Designing a minibinder for a RelE/ParE family toxin

The target is a RelE/ParE family toxin from a type II toxin-antitoxin system of Dyella. Its site is a largely helical surface, bordered by strand residues, that mixes hydrophobic and charged side chains.

Target sequence: MLYAVEYAPEAVDQLEALYAYLAYEAGLNVARSYIDGIQSYCEGLNLYPERGVRRDDIRPGLRITNHQSKTIVAFTIDHAALRVAILGIYHGGQDYEGDLRAKG

Starting binder, 86 residues: ESLFSEIENLEKKFKAAIEEKLKNVGDPDLADNLEFFLKFFETRVERRRRDYRRRRGRDRRRYLRRVLRRLERFFRLFLRVYRRAF

Folding the sequences together gives this model.
């Protein structure tokens, strides 16, 4: 039972921004390793999609994972369609709760 | 059209610049980072093409403006970090 993992356009933008930020601030090797880690986590949802913490208080069906204490990966699961949608990638102190409510 | 064509031309130019640098870089660690950067950039282009086709009207124009801004950022990253390998 394999789920298709898809990134929303905004999540793609956020991942790209994080890569650029880390490359400037911490160097290319750190940026590459960190982005690989996030992408690997997201791809692993294909077999084990029911990870993270449910935050239905923010948005129905929302799940959140705190990746390495610094990055929030926000996603939803459509079990009928066998799809996981990555809604956002938030780093540092970004207001991910407010952003996810506005996407509604 | 004009904005879309500008983005496609810049994407081709940036890809070609990265590929040319990769051919001439001697440092294995820098080569590995350039290869990752190239793949990351190519994935971005593929996603832009898919997402562009799904959008219409003002939403499409707003999206293309965001794409152009981020493309400029990637180019500045390339120039700042990789130009020593030129």

The binder faces the site with helices 2 and 3. Every structure and outcome here is a computed prediction, untested by experiment. Mutations are always in the binder, and each variant is compared with the reference, the best design so far.

What does F36W do in helix 2? Prediction: It is predicted to strengthen binding greatly, and becomes the reference. Phenylalanine packs against target Y19, R32 and I35. Tryptophan keeps those contacts and adds packing and a hydrogen bond with target D36, while binder Y82 gains a hydrogen bond to target Y19. The larger ring probably helps by covering the same patch while offering an NH to the aspartate.

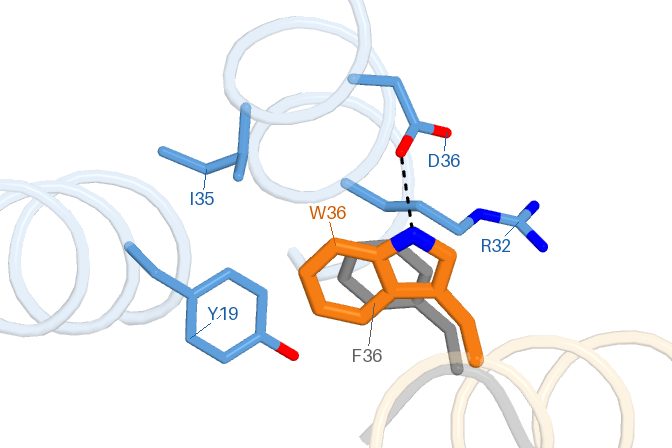
F36W beside target Y19, R32, I35 and D36, with the old side chain gray, the new one orange and target residues blue. Throughout, dashed lines are the polar contacts of just the one model drawn; the text goes by what most predictions agree on, which may be fewer bonds.

How does R47P, further along helix 2, fare? Prediction: Binding is predicted to strengthen, and the mutation is kept. Arginine rests on target Y7 and V12, whereas proline has no stable contact. Binder R44 takes over that packing but loses its salt bridge to target E16. Proline usually disturbs helices, so any benefit may be indirect, through rearranged neighbors.

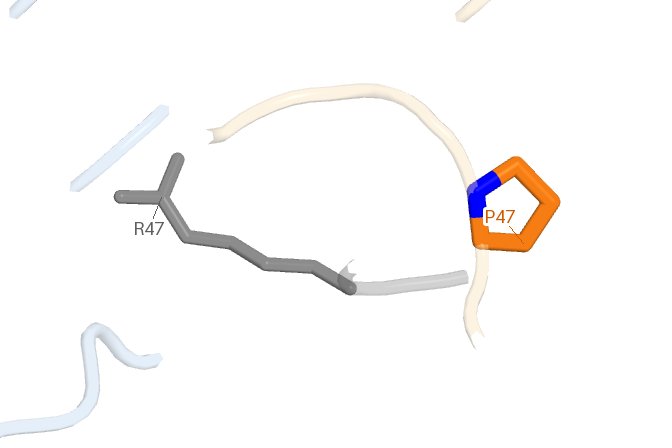
R47P, with the old binder overlaid on the new pose and no target residue near enough to draw.

What about R48Y next door? Prediction: The variant is predicted to weaken binding and is dropped. Arginine forms a salt bridge with target E6, while tyrosine finds no lasting partner. Removing a positive charge beside this acidic surface is a plausible cause.

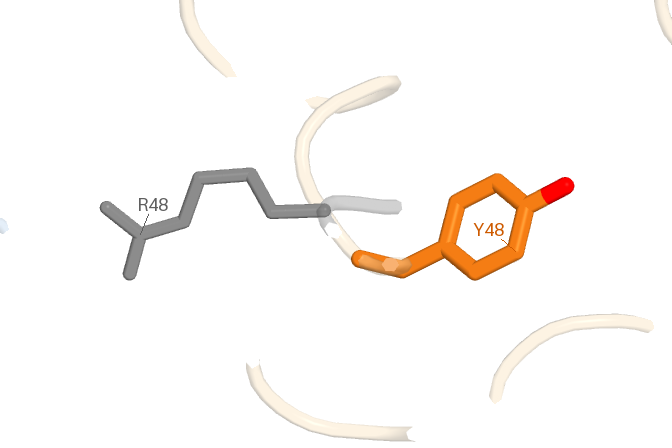
R48Y, with the old binder overlaid on the new pose and no target residue near enough to draw.

What happens with P47Q? Prediction: Weaker binding is predicted, so proline stays. Glutamine reaches target Y7 and V12, which proline does not, but the pose shifts and binder R44 loses its contacts with target Y7, Q39 and E43. Here those losses may outweigh the new packing.

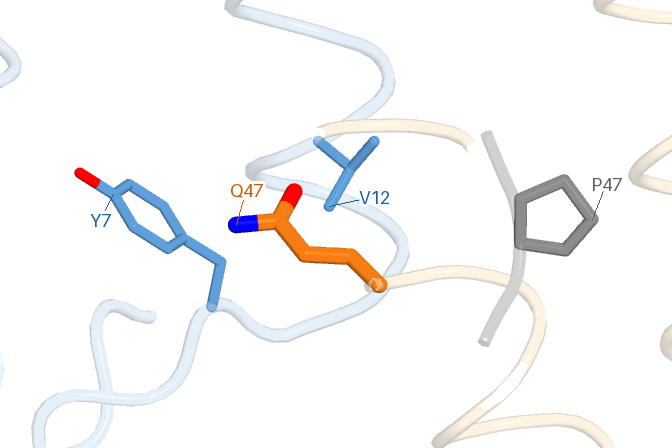
P47Q near target Y7 and V12, with the old binder overlaid on the new pose.

How does N33H in helix 2 compare? Prediction: It is predicted to weaken binding greatly and is set aside. Like asparagine, histidine packs on target L28 and hydrogen-bonds to N29, and it also reaches target R32. The binder shifts, trading some salt bridges for others. The contacts do not explain so large a decline.

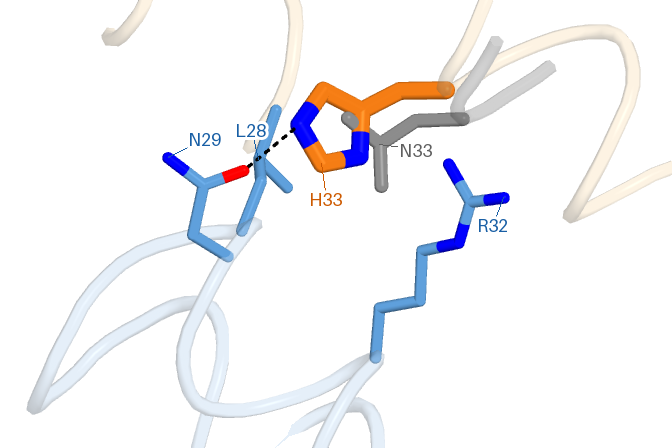
N33H beside target L28, N29 and R32.

What follows from V45S in helix 2 with L77I and Y82E in helix 3? Prediction: Much weaker binding is predicted, and none is kept. Serine loses valine's faint contact with target V12 and E16, while isoleucine adds target A23 to leucine's contact with A20. Glutamate gives up tyrosine's hydrogen bond to target Y19 and its packing on L28, and the pose shifts. A charge seems ill suited to that hydrophobic spot, though its effect is not isolated.

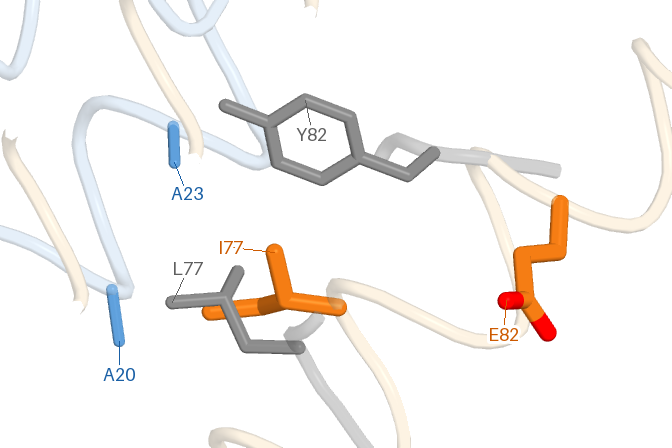
L77I and Y82E with target A20 and A23, the old binder overlaid on the new pose.

What do R44S, R48Y and Y82F do together? Prediction: They are predicted to weaken binding, so the reference stands. S44 only grazes the target, losing arginine's packing on target Y7, hydrogen bond to Q39 and salt bridge to E43. Y48 exchanges the target E6 salt bridge for packing on P9. F82 retains target L28 but cannot hydrogen-bond to Y19. R48Y is also unfavorable alone, so it may account for part of the decline.

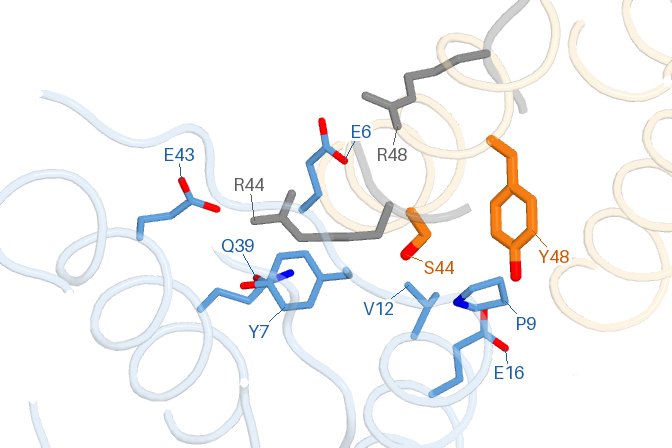
R44S and R48Y among target E6, Y7, P9, V12, E16, Q39 and E43.

What if N33H, T43R and P47Q, all in helix 2, are combined? Prediction: The trio is predicted to strengthen binding and becomes the reference. In a shifted pose, H33 keeps target L28 and packs against and hydrogen-bonds to Y19, replacing asparagine's bond to N29. R43 brushes target Q39, where threonine had no stable contact, and Q47 packs on target Y7 and V12. Binder D32 and R48 gain salt bridges to target R32 and E16, respectively. N33H and P47Q are each unfavorable alone, so their value apparently depends on their companions.

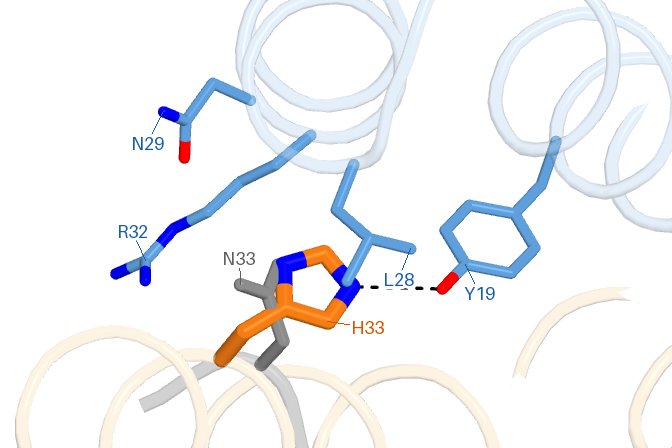
N33H with target Y19, L28, N29 and R32.

How do R43Q and R50I in helix 2 fare with L77V in helix 3? Prediction: Binding is predicted to weaken sharply, and all are discarded. Q43 turns a glancing contact with target Q39 into a hydrogen bond, but binder R44 loses its own bond to that residue. I50 loses arginine's faint contact with target E6, and V77 still packs on target A20. Removing two positive charges near acidic residues may be the cost.

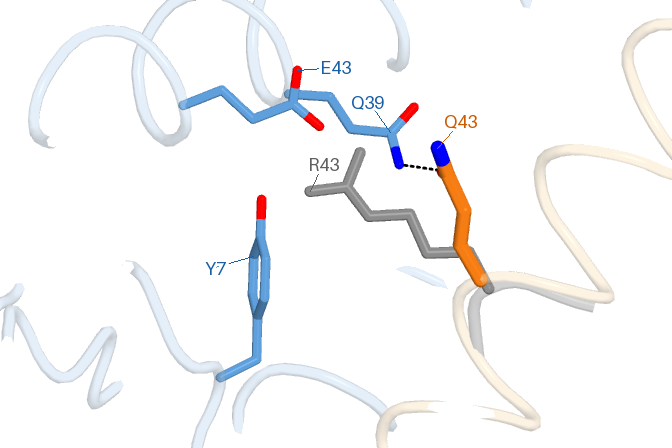
R43Q near target Y7, Q39 and E43.

What does V81L do in helix 3? Prediction: Binding is predicted to stay about the same, so valine remains. Both side chains pack on target A23 and Y24, although binder F78 loses contact with target Y19. This spot seems to accept either hydrophobic residue.

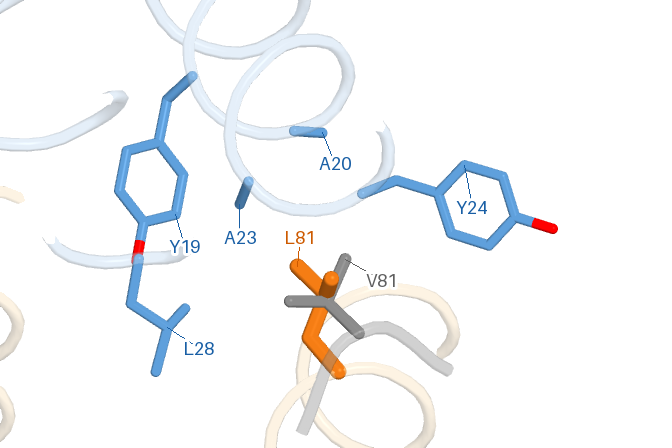
V81L among target Y19, A20, A23, Y24 and L28.

What about L30K, R43N and D51S in helix 2? Prediction: A large weakening of binding is predicted, leaving the reference unchanged. Positions 30 and 43 lose their light contacts with target L28 and Q39, while S51 packs on target P9 as aspartate does. Binder R44 also loses its hydrogen bond to target Q39, and binder R66 its salt bridge to target D13. These indirect losses may matter, but no single mutation can be blamed.

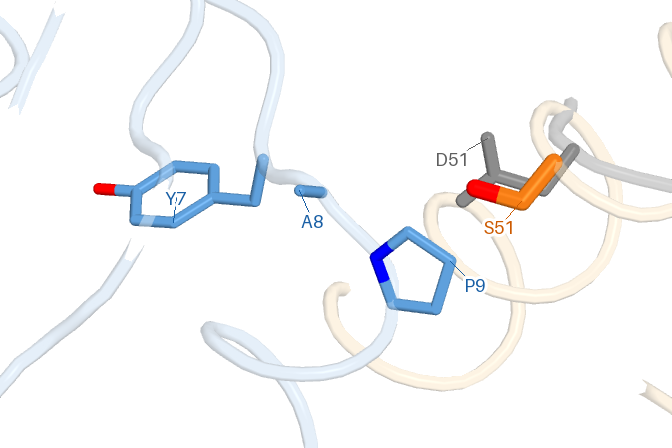
D51S beside target Y7, A8 and P9.

How do R44L, V81L and Y82F perform as a set? Prediction: They are predicted to strengthen binding and are carried forward. L44 keeps arginine's packing on target E16 but loses V12 and the Q39 hydrogen bond. L81 still rests on target A23 and Y24, and F82 on target L28, without tyrosine's bond to Y19. Binder R70 gains a salt bridge to target E16. More hydrophobic side chains and this new pairing may offset the lost hydrogen bonds, though the credit cannot be divided.

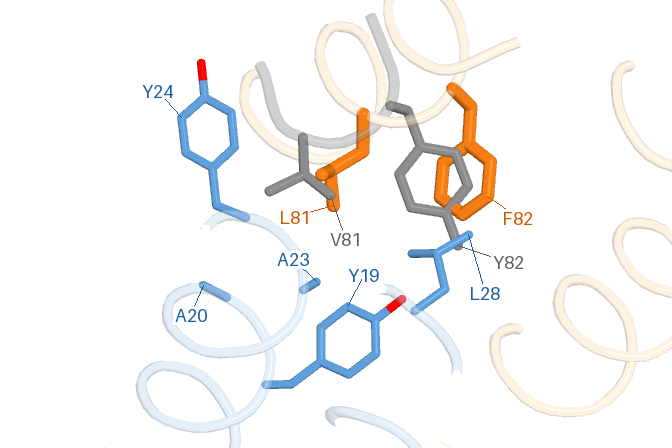
V81L and Y82F with target Y19, A20, A23, Y24 and L28.

What comes of W36Y, F40I and D51Y in helix 2? Prediction: Binding is predicted to weaken greatly, and the variant is rejected. In the reference, W36 and F40 both cover target Y19 and I35, W36 bonds to target D36, and D51 touches target P9. The variant has no reliable placement, so its contacts cannot be read. Shrinking two central side chains may undermine the hydrophobic core of the interface.

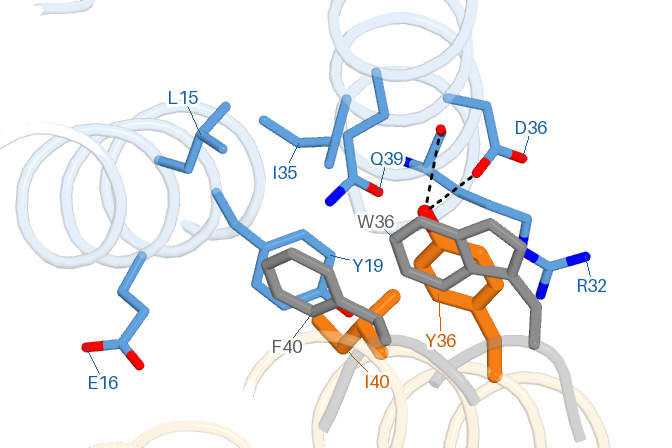
W36Y and F40I with target L15, E16, Y19, R32, I35, D36 and Q39.

What about W36Q and F37T in helix 2 with R80I in helix 3? Prediction: Far weaker binding is predicted, and these too are dropped. The mutations remove two rings that pack on target Y19 and an arginine that hydrogen-bonds to target Y24. Again no dependable pose emerges. Smaller polar residues are probably poor substitutes for the rings, but R80I may also contribute.

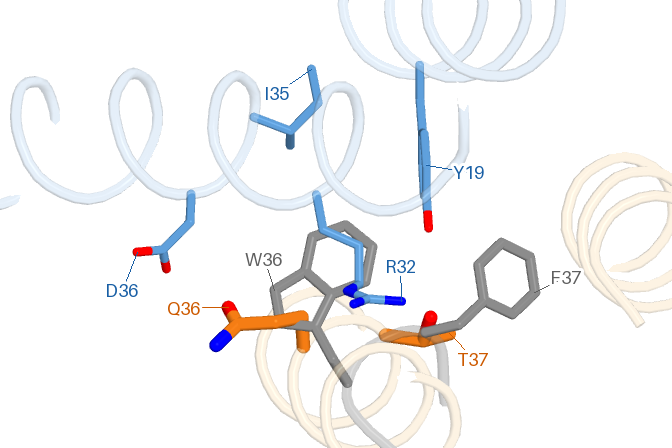
W36Q and F37T near target Y19, R32, I35 and D36.

What is the effect of F37L in helix 2 with Y63M and L77R in helix 3? Prediction: The combination is predicted to weaken binding and is not kept. L37 and M63 preserve contacts with target Y19 and P9, respectively. R77 merely skims target A17 and A20, where leucine packs on A20, and binder R48 and R70 lose salt bridges to target D13. A long, charged side chain may suit this alanine surface poorly.

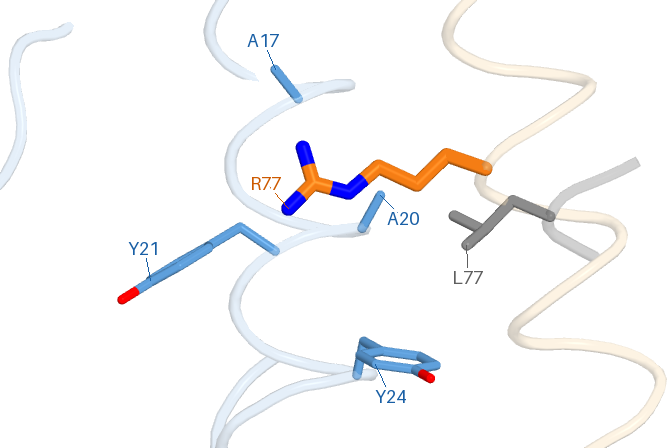
L77R near target A17, A20, Y21 and Y24.

What does K21R do in helix 1? Prediction: Essentially unchanged binding is predicted, and lysine stays. Neither residue makes lasting contact with the target, and both are positively charged.

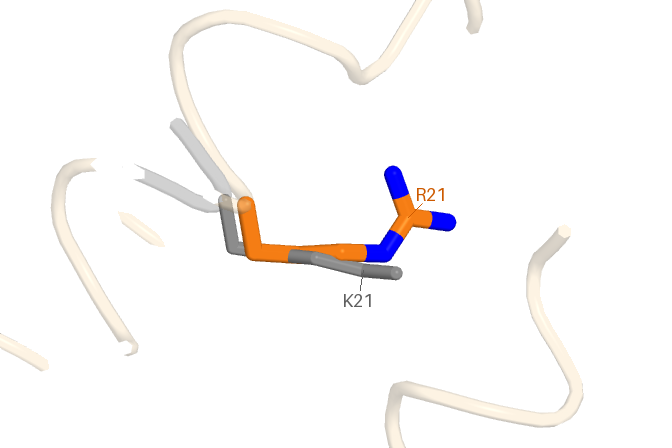
K21R, with no target residue near enough to draw.

How do F40R and R43Q in helix 2 fare with R66K in helix 3? Prediction: They are predicted to weaken binding greatly and are discarded. In the reference, F40 packs on target Y19 and I35, R43 brushes target Q39 and E43, and R66 pairs with target D13. The variant cannot be placed with confidence. Putting a charge in the hydrophobic patch is a plausible cause, though it is not tested alone.

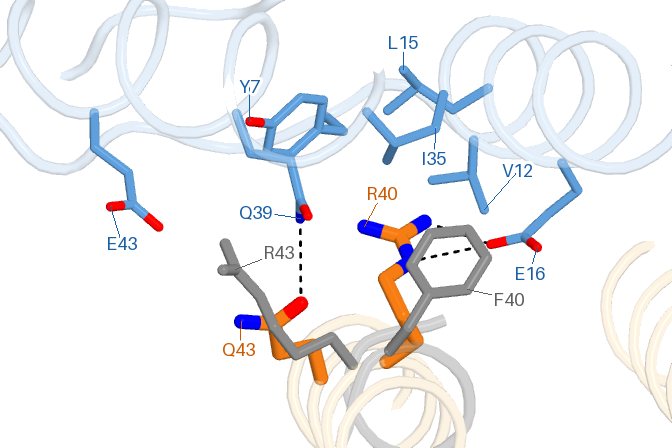
F40R and R43Q with target Y7, V12, L15, E16, I35, Q39 and E43.

The best design overall carries N33H, F36W, T43R, R44L, R47Q, V81L and Y82F relative to the start. It is predicted to bind much more strongly, with a confidently modelled interface.

Final sequence: ESLFSEIENLEKKFKAAIEEKLKNVGDPDLADHLEWFLKFFERLVEQRRRDYRRRRGRDRRRYLRRVLRRLERFFRLFLRLFRRAF

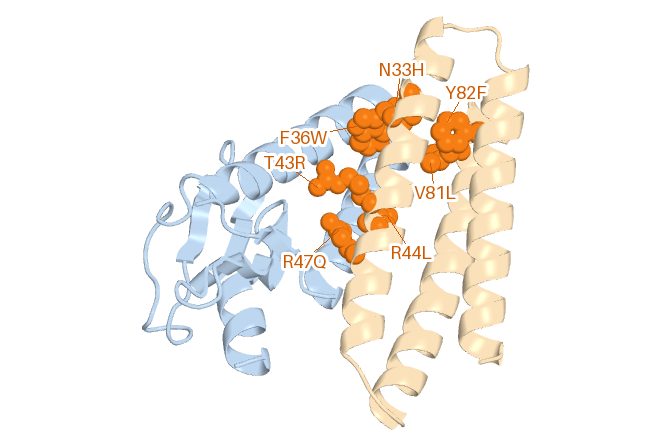
The final complex, with the target pale blue, the binder pale orange and side chains that differ from the start as orange spheres.

The predictions favor an aromatic cluster at binder positions 36, 37 and 40 around target Y19 and I35. Tryptophan at 36, which also hydrogen-bonds to target D36, has the clearest individual support. They also favor hydrophobic residues at binder 77, 81 and 82 against target A20, A23, Y24 and L28, with valine and leucine comparable at 81.

Around this core, the favored design pairs binder R48, R66 and R70 with the acidic target D13 and E16, and binder D32 with target R32. Binder H33, R43, L44 and Q47 are supported only in combination, and every variant that replaces R43 fares much worse, though always with other mutations. The predictions argue against shrinking the central aromatics, placing charges on the hydrophobic patches, or replacing R48 with tyrosine.